# Tuning a helical minibinder against a DUF2867 protein

The starting design was an 84-residue, two-helix minibinder directed at a DUF2867 domain-containing protein from Gallaecimonas xiamenensis. Its first helix lay along the target, while the second touched one edge of the site. All structures and binding effects were computed from modelled interfaces, not measured.

Target: MIVSHSLPEQALLRPYAQSGAYTDCYLMTLPGPVHLAHFVEAFYSSSVFKFERTLLGLALGKKASDQDAAALGRSQVSQFSAWQVEERTDTQLLLRFGDTRSWFMVETAADTSRLYFGSAVLPRKVDVEGKGVFSAGFHLLSGFHHRYSQALLRSALKRLPKVQNA

Starting design: NLLRTLLIYYILYFLYMRLYSAYQEKVKNFKNHHHDDDDDEERKEIERARRILRRFYRLQVRVADVVVEEAAALRRRRRRRRRR

Co-folded model of the target and the binder:
Amino acid sequence: MIVSHSLPEQALLRPYAQSGAYTDCYLMTLPGPVHLAHFVEAFYSSSVFKFERTLLGLALGKKASDQDAAALGRSQVSQFSAWQVEERTDTQLLLRFGDTRSWFMVETAADTSRLYFGSAVLPRKVDVEGKGVFSAGFHLLSGFHHRYSQALLRSALKRLPKVQNA
Amino acid sequence: NLLRTLLIYYILYFLYMRLYSAYQEKVKNFKNHHHDDDDDEERKEIERARRILRRFYRLQVRVADVVVEEAAALRRRRRRRRRR
């Protein structure tokens, strides 16, 4: 079950929320130990993400592969497709793609693990109180963003057993 | 169907906006550092990024046209049902 959740206090995405960027956060609780490397690999090699990966591969002239997703998860590269690693810890990954951020966090345990995914979108303007100003078009598309995030996470969870057993 | 086409449009729109913001940053950095020995290589990267943006924009326009046509077709079906 995928639920909307507040950003944990230690989240690498939290400074963006504090600076007025749009942010979201989703939590999944799974049985057994799940590590960051496998979660990231499953996400970026999932069937739903492969549609976006293919479009970017055609545009960039260079296709990202499942091996590239594995390398990203294992901290072997600082770039994956158009995403650059902004910051990484043992339990978190923060990626940068233009004005957007993608964030992953895991709390691994033997019985259950908590997996977090979130996004940030930086505003072009901030108001006098330091809050981001976003266009009406941005707000209209936020519902589709939620649906797409849910689809990405469901496909990542389907992919995860294969990644763990590889 | 209209919902599937709207989701595709969202994905393309979001990709375009991310590519555009990345392109704008490359152009800003080039203007600030155009004295460097690798100016030709950076110039080639900026031109490549510009071509990518044009390609995505044209694709986005084509999908937007499909959205408009699907919305119009749905509206025509509703009118025909009421008249029948």

Binder Tyr10, Ile11 and Leu15 covered a hydrophobic surface that included target Phe51, Leu55, Phe144 and Tyr148. Further along, binder Arg18 formed a salt bridge with target Glu52, and Ser21 hydrogen-bonded to the backbone of target Asp99. Every mutation was made in the binder, starting from the best design so far, called the parent sequence.

## Leucine 6 to glutamine, leucine 7 to methionine, phenylalanine 56 to tyrosine

Predicted affinity fell, and the mutant was set aside. Leu6 had rested on target Phe144, Leu7 had grazed the same ring, and Phe56 had met target Ala59. The mutant could not be placed reliably, so added polarity at these nonpolar contacts is only a possible cause.

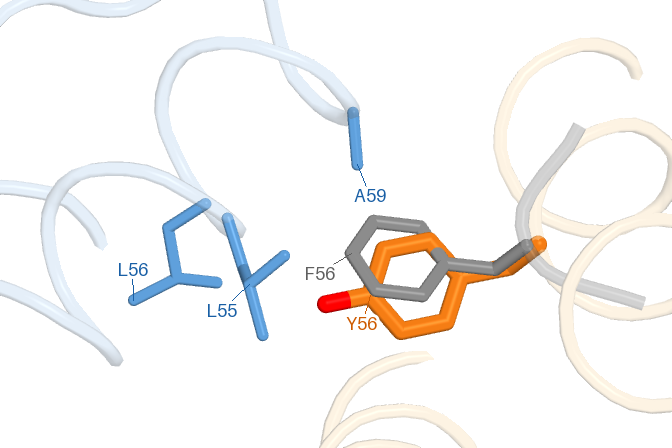
Phenylalanine 56 to tyrosine, with the old side chain gray, the new one orange, and target Leu55, Leu56 and Ala59 blue. Each close-up shows one of several predicted models, with close polar atoms joined by dashes; some don't hold up in repeat predictions, and the text doesn't count them.

## Alanine 22 to valine, glutamine 24 to arginine

The calculation favored this mutant, which became the parent sequence. Ala22 had only brushed target Gly98, whereas the larger valine reached target Phe97. Arg24, unlike the glutamine, lay against target Arg124 despite their shared charge. The added packing may have outweighed that repulsion, although neither mutation was tested alone.

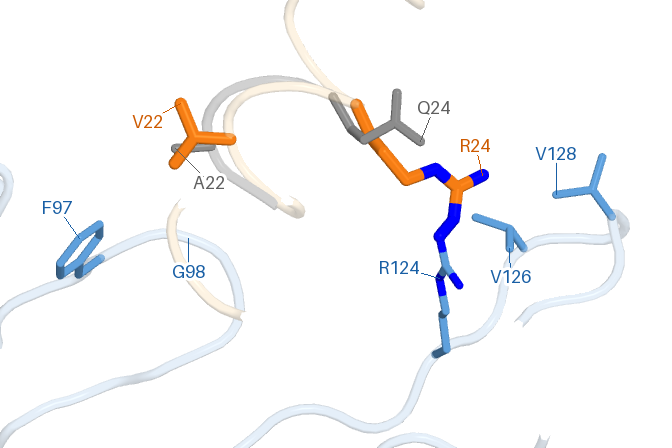
Alanine 22 to valine and glutamine 24 to arginine, with target Phe97, Gly98 and Arg124.

## Arginine 18 to asparagine, leucine 19 to isoleucine, arginine 24 to valine

By the model, this mutant was far less likely to bind. No reliable pose emerged. In the parent sequence, Arg18 paired with target Glu52, Leu19 met target Phe97, and Arg24 met target Arg124. Short, neutral asparagine cannot form a salt bridge, a plausible contributor to the loss.

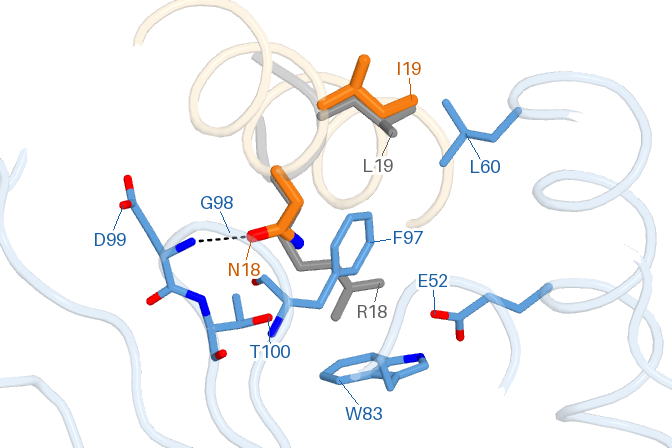
Arginine 18 to asparagine and leucine 19 to isoleucine, with target Glu52, Phe97 and Thr100.

## Tyrosine 10 to histidine, phenylalanine 14 to alanine

This pair was computed to be strongly unfavorable. Tyr10 had nestled among target Leu141, Phe144 and Tyr148 and hydrogen-bonded to target His145, while Phe14 had covered target Thr100 and Val121. Shrinking both probably removed too much buried surface, though the mutant's placement was uncertain.

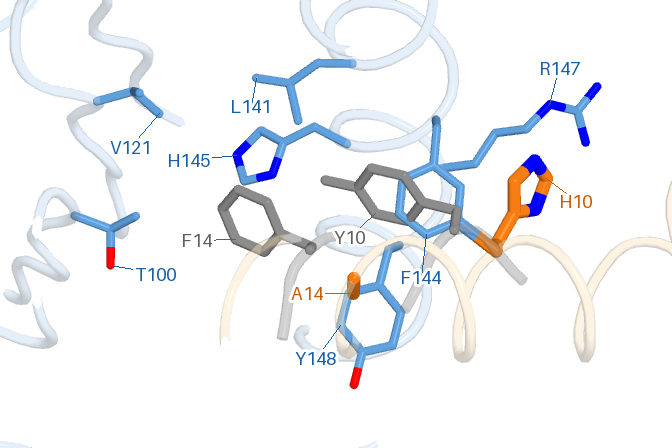
Tyrosine 10 to histidine and phenylalanine 14 to alanine, with target Thr100, Val121, Phe144 and His145.

## Arginine 18 to lysine, isoleucine 52 to phenylalanine

Predicted affinity rose, and both mutations were carried forward. Lys18 preserved the salt bridge to target Glu52 and the packing against target Phe97 and Thr100. Binder Phe52 met target Leu58 and Ala59, where isoleucine had met Ala59 and Leu60. The binder also shifted, moving Phe14 from target Val121 onto His145 and Tyr148, and bringing Leu15 rather than Ile11 against target Phe51. The gain may reflect this reseating as much as either side chain.

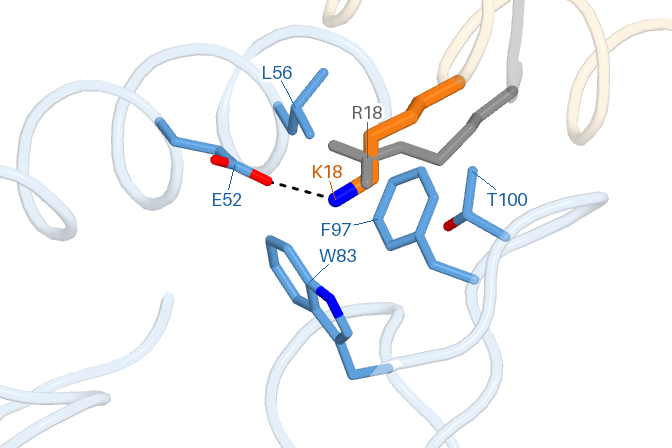
Arginine 18 to lysine, with target Glu52, Phe97 and Thr100.

## Tyrosine 13 to valine, arginine 78 to alanine

Predicted affinity hardly moved, so the parent sequence stood. Valine lost the tyrosine's contact with target Leu141, suggesting that it contributed little. Position 78 had no steady partner before or after.

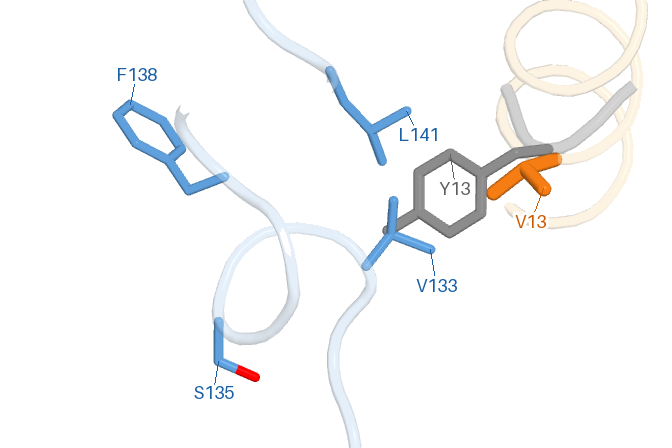
Tyrosine 13 to valine, with target Phe138 and Leu141.

## Glutamate 25 to lysine, arginine 48 to lysine, phenylalanine 56 to leucine

The calculation strongly disfavored this mutant. Glu25 had formed a salt bridge with target Arg96, Arg48 had hydrogen-bonded to the backbone of target Leu58, and Phe56 had leaned on target Leu55. Charge reversal, loss of the guanidinium group or reduced packing could each have mattered, and no trustworthy pose distinguished them.

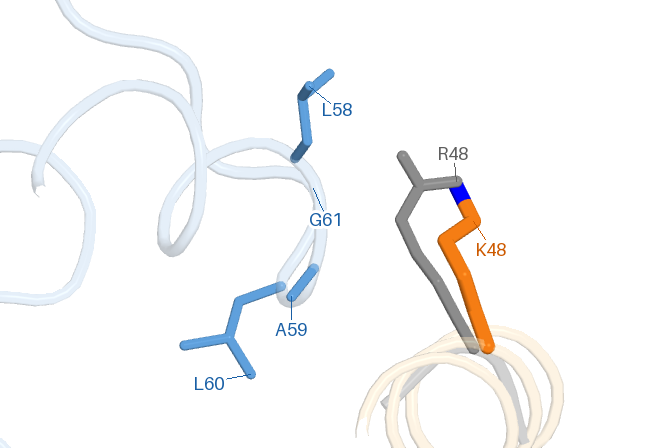
Arginine 48 to lysine, superimposed on the parent's pose, with target Leu58, Ala59 and Gly61.

## Isoleucine 11 to phenylalanine, phenylalanine 14 to tyrosine, arginine 79 to methionine

These mutations were computed to be favorable, and all three entered the parent sequence. Ile11 had contacted only target Tyr148, but phenylalanine also reached target Phe51 and Phe144. Tyr14 kept a ring against target Tyr148 and added a hydrogen bond to target Glu52. Position 79 still made no lasting contact. Fuller aromatic packing and the new bond probably outweighed the losses: Leu6 and Leu7 loosened from target Phe144, and Tyr10 gave up its bond to target His145.

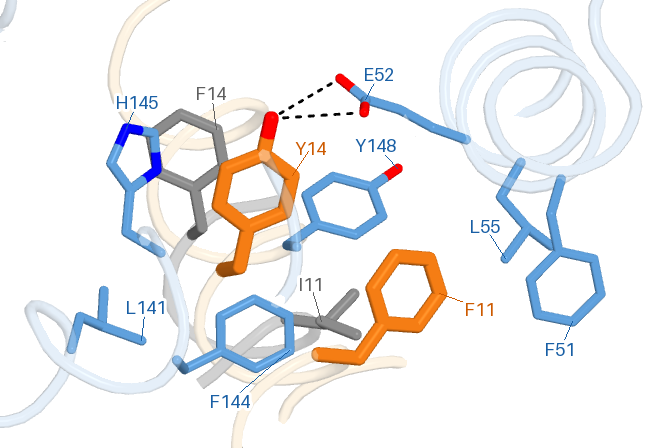
Isoleucine 11 to phenylalanine and phenylalanine 14 to tyrosine, with target Phe51, Glu52, Phe144 and Tyr148.

## Serine 21 to glycine, lysine 26 to arginine

Binding became less likely, by the model. Glycine lost serine's hydrogen bond to the target Asp99 backbone and only skimmed that loop; its flexibility may also have weakened the helix. Lys26 had grazed target Leu60 and Lys62, whereas arginine brought its charge close to that lysine, possibly adding repulsion.

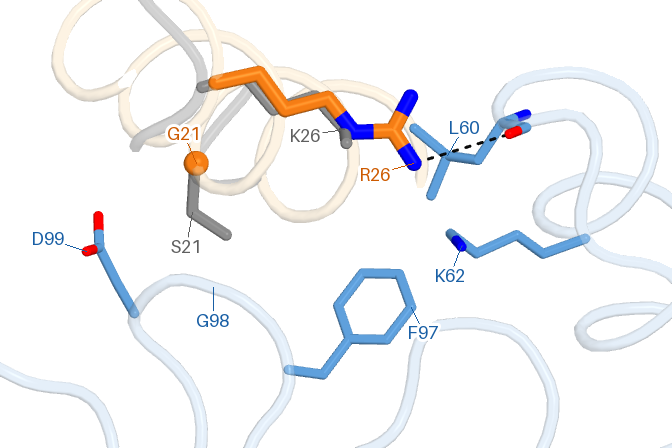
Serine 21 to glycine and lysine 26 to arginine, with target Lys62, Gly98 and Asp99.

## Leucine 15 to tyrosine, glutamate 25 to glutamine, phenylalanine 52 to isoleucine

Predicted affinity fell sharply, and no convincing complex was found. Leu15 had fitted against target Glu52, Leu55 and Leu56, where tyrosine may have been too bulky. Glu25 had been only lightly engaged, but removing the Phe52 ring from target Leu58 and Ala59 could also have contributed.

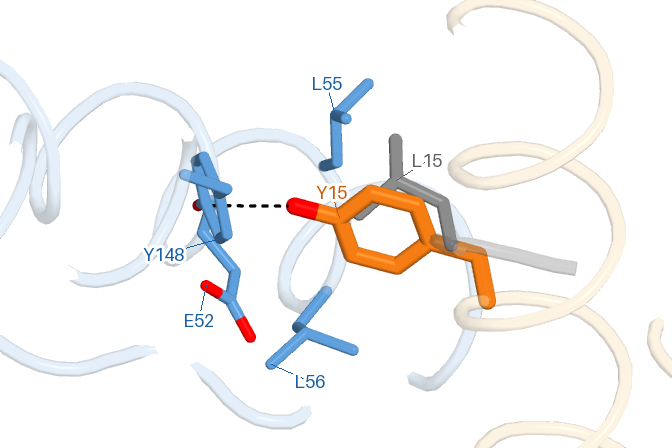
Leucine 15 to tyrosine, with target Glu52, Leu55 and Leu56.

## Tyrosine 10 to valine, glutamate 25 to arginine

This mutant was heavily disfavored by the calculation. Tyr10 had spanned target Leu140 and Phe144, while valine reached only the latter. Arg25 gained a salt bridge to target Asp99 but approached the like-charged target Arg101. Meanwhile, Tyr14 switched its hydrogen bond from target Glu52 to His145. Both mutants lacking Tyr10 fared badly, suggesting that its large ring mattered, although each carried a second mutation.

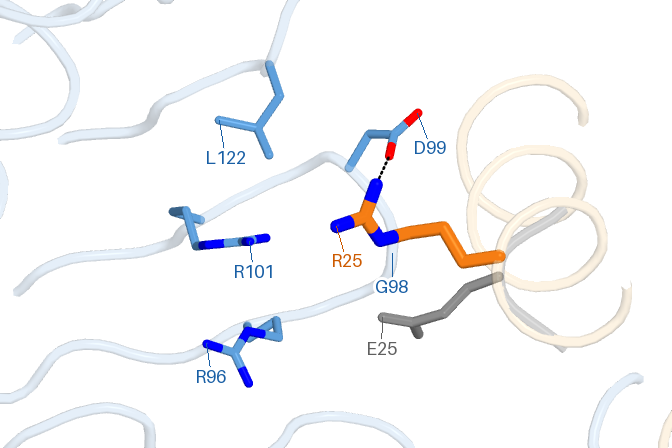
Glutamate 25 to arginine, with target Arg96, Asp99 and Arg101.

## Tyrosine 13 to valine, tyrosine 20 to aspartate

The pair was computed to be roughly neutral and was not kept. Val13 retained contact with target Leu141 but not Gly137. Asp20 formed a salt bridge with target Arg124, which tyrosine had merely brushed, while Arg24 lost one with target Asp99. The two effects may have cancelled.

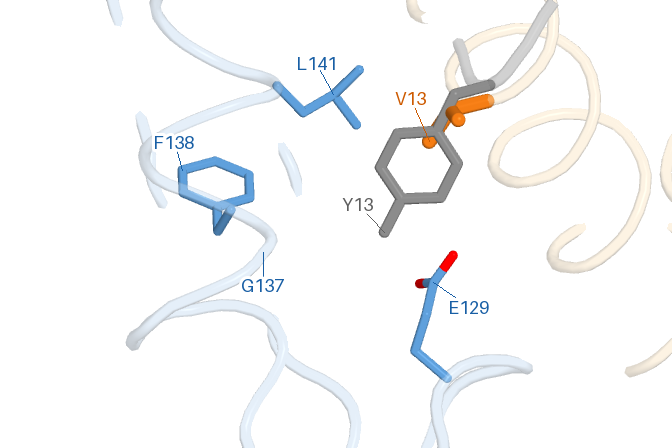
Tyrosine 13 to valine, with target Gly137 and Leu141.

## Asparagine 1 to serine, valine 68 to glutamate

The calculation showed no clear preference, leaving the parent sequence in place. Neither position engaged the target in either form. Arg24 drew away from target Arg124, giving up both packing and a likely repulsion.

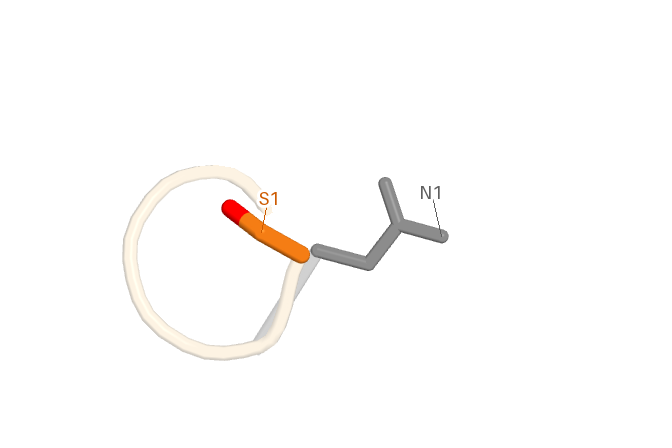
Asparagine 1 to serine, with no target residue near enough to draw.

## Leucine 7 to threonine, glutamate 45 to glutamine

Predicted affinity stayed about level, and neither mutation was retained. Thr7 traded leucine's slight contact with target Phe144 for a hydrogen bond to target Arg147. Gln45, unlike glutamate, grazed target Leu60 and Lys62, and Arg24 lost its packing against target Arg124. Peripheral hydrogen bonds compete with water, which may explain the lack of benefit.

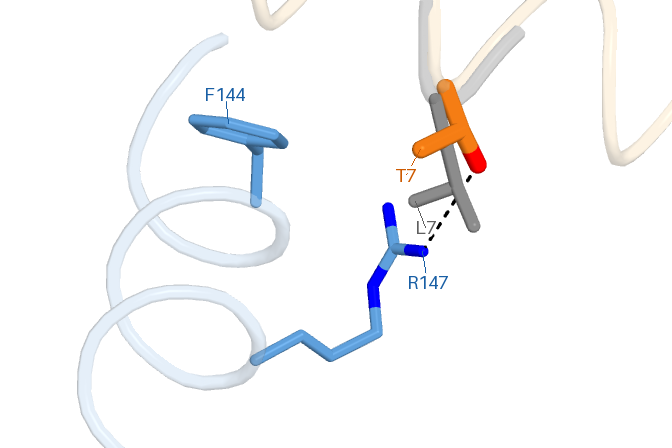
Leucine 7 to threonine, with target Phe144 and Arg147.

## Leucine 3 to alanine, glutamate 45 to glutamine

By the model, this mutant was about as likely to bind as the parent sequence, which was kept. Position 3 had no steady contact either way, and Gln45 again only skimmed target Leu60 and Lys62.

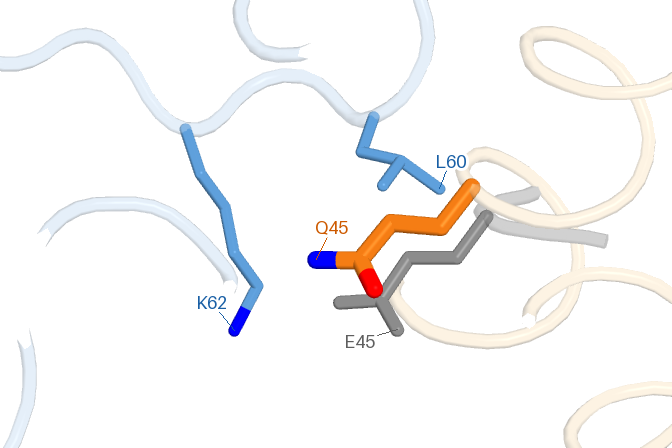
Glutamate 45 to glutamine, with target Leu60 and Lys62.

## The final design

The best design combined Phe11, Tyr14, Lys18, Val22, Arg24, Phe52 and Met79, and its predicted affinity was far above that of the start.

Final design: NLLRTLLIYYFLYYLYMKLYSVYREKVKNFKNHHHDDDDDEERKEIERARRFLRRFYRLQVRVADVVVEEAAALRRRRMRRRRR

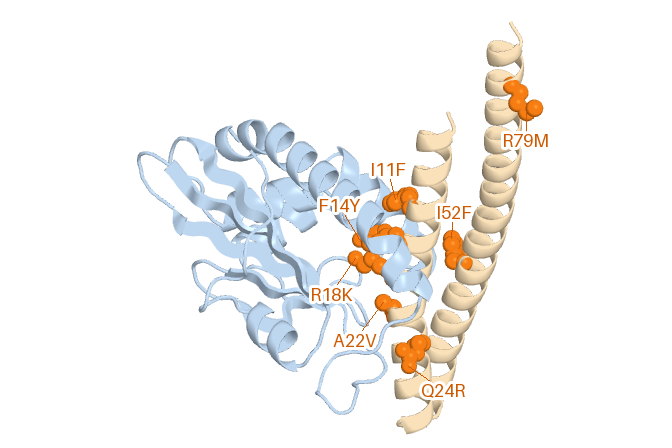
The final complex, with the target pale blue, the binder pale orange and the mutated side chains as orange spheres.

The predictions favor a helix that presents aromatic rings at positions 10, 11 and 14 to the surface around target Phe144 and Tyr148. Aliphatic side chains at 15, 19 and 22 suit the patch formed by target Leu55, Leu56, Leu60 and Phe97. The preferred polar anchors are Tyr14 and a positive residue at 18 for target Glu52, and Ser21 for the target Asp99 backbone. On the second helix, Arg48 and Phe52 cover target Leu58 and Ala59.

Positions 1, 3, 13, 20, 45, 68 and 78 tolerated the mutations tried. Because mutations came in groups, the warnings are inferences, but the calculations argue against shrinking the rings at 10 and 14, enlarging 15, neutralizing 18, placing glycine at 21 or putting a positive charge at 25.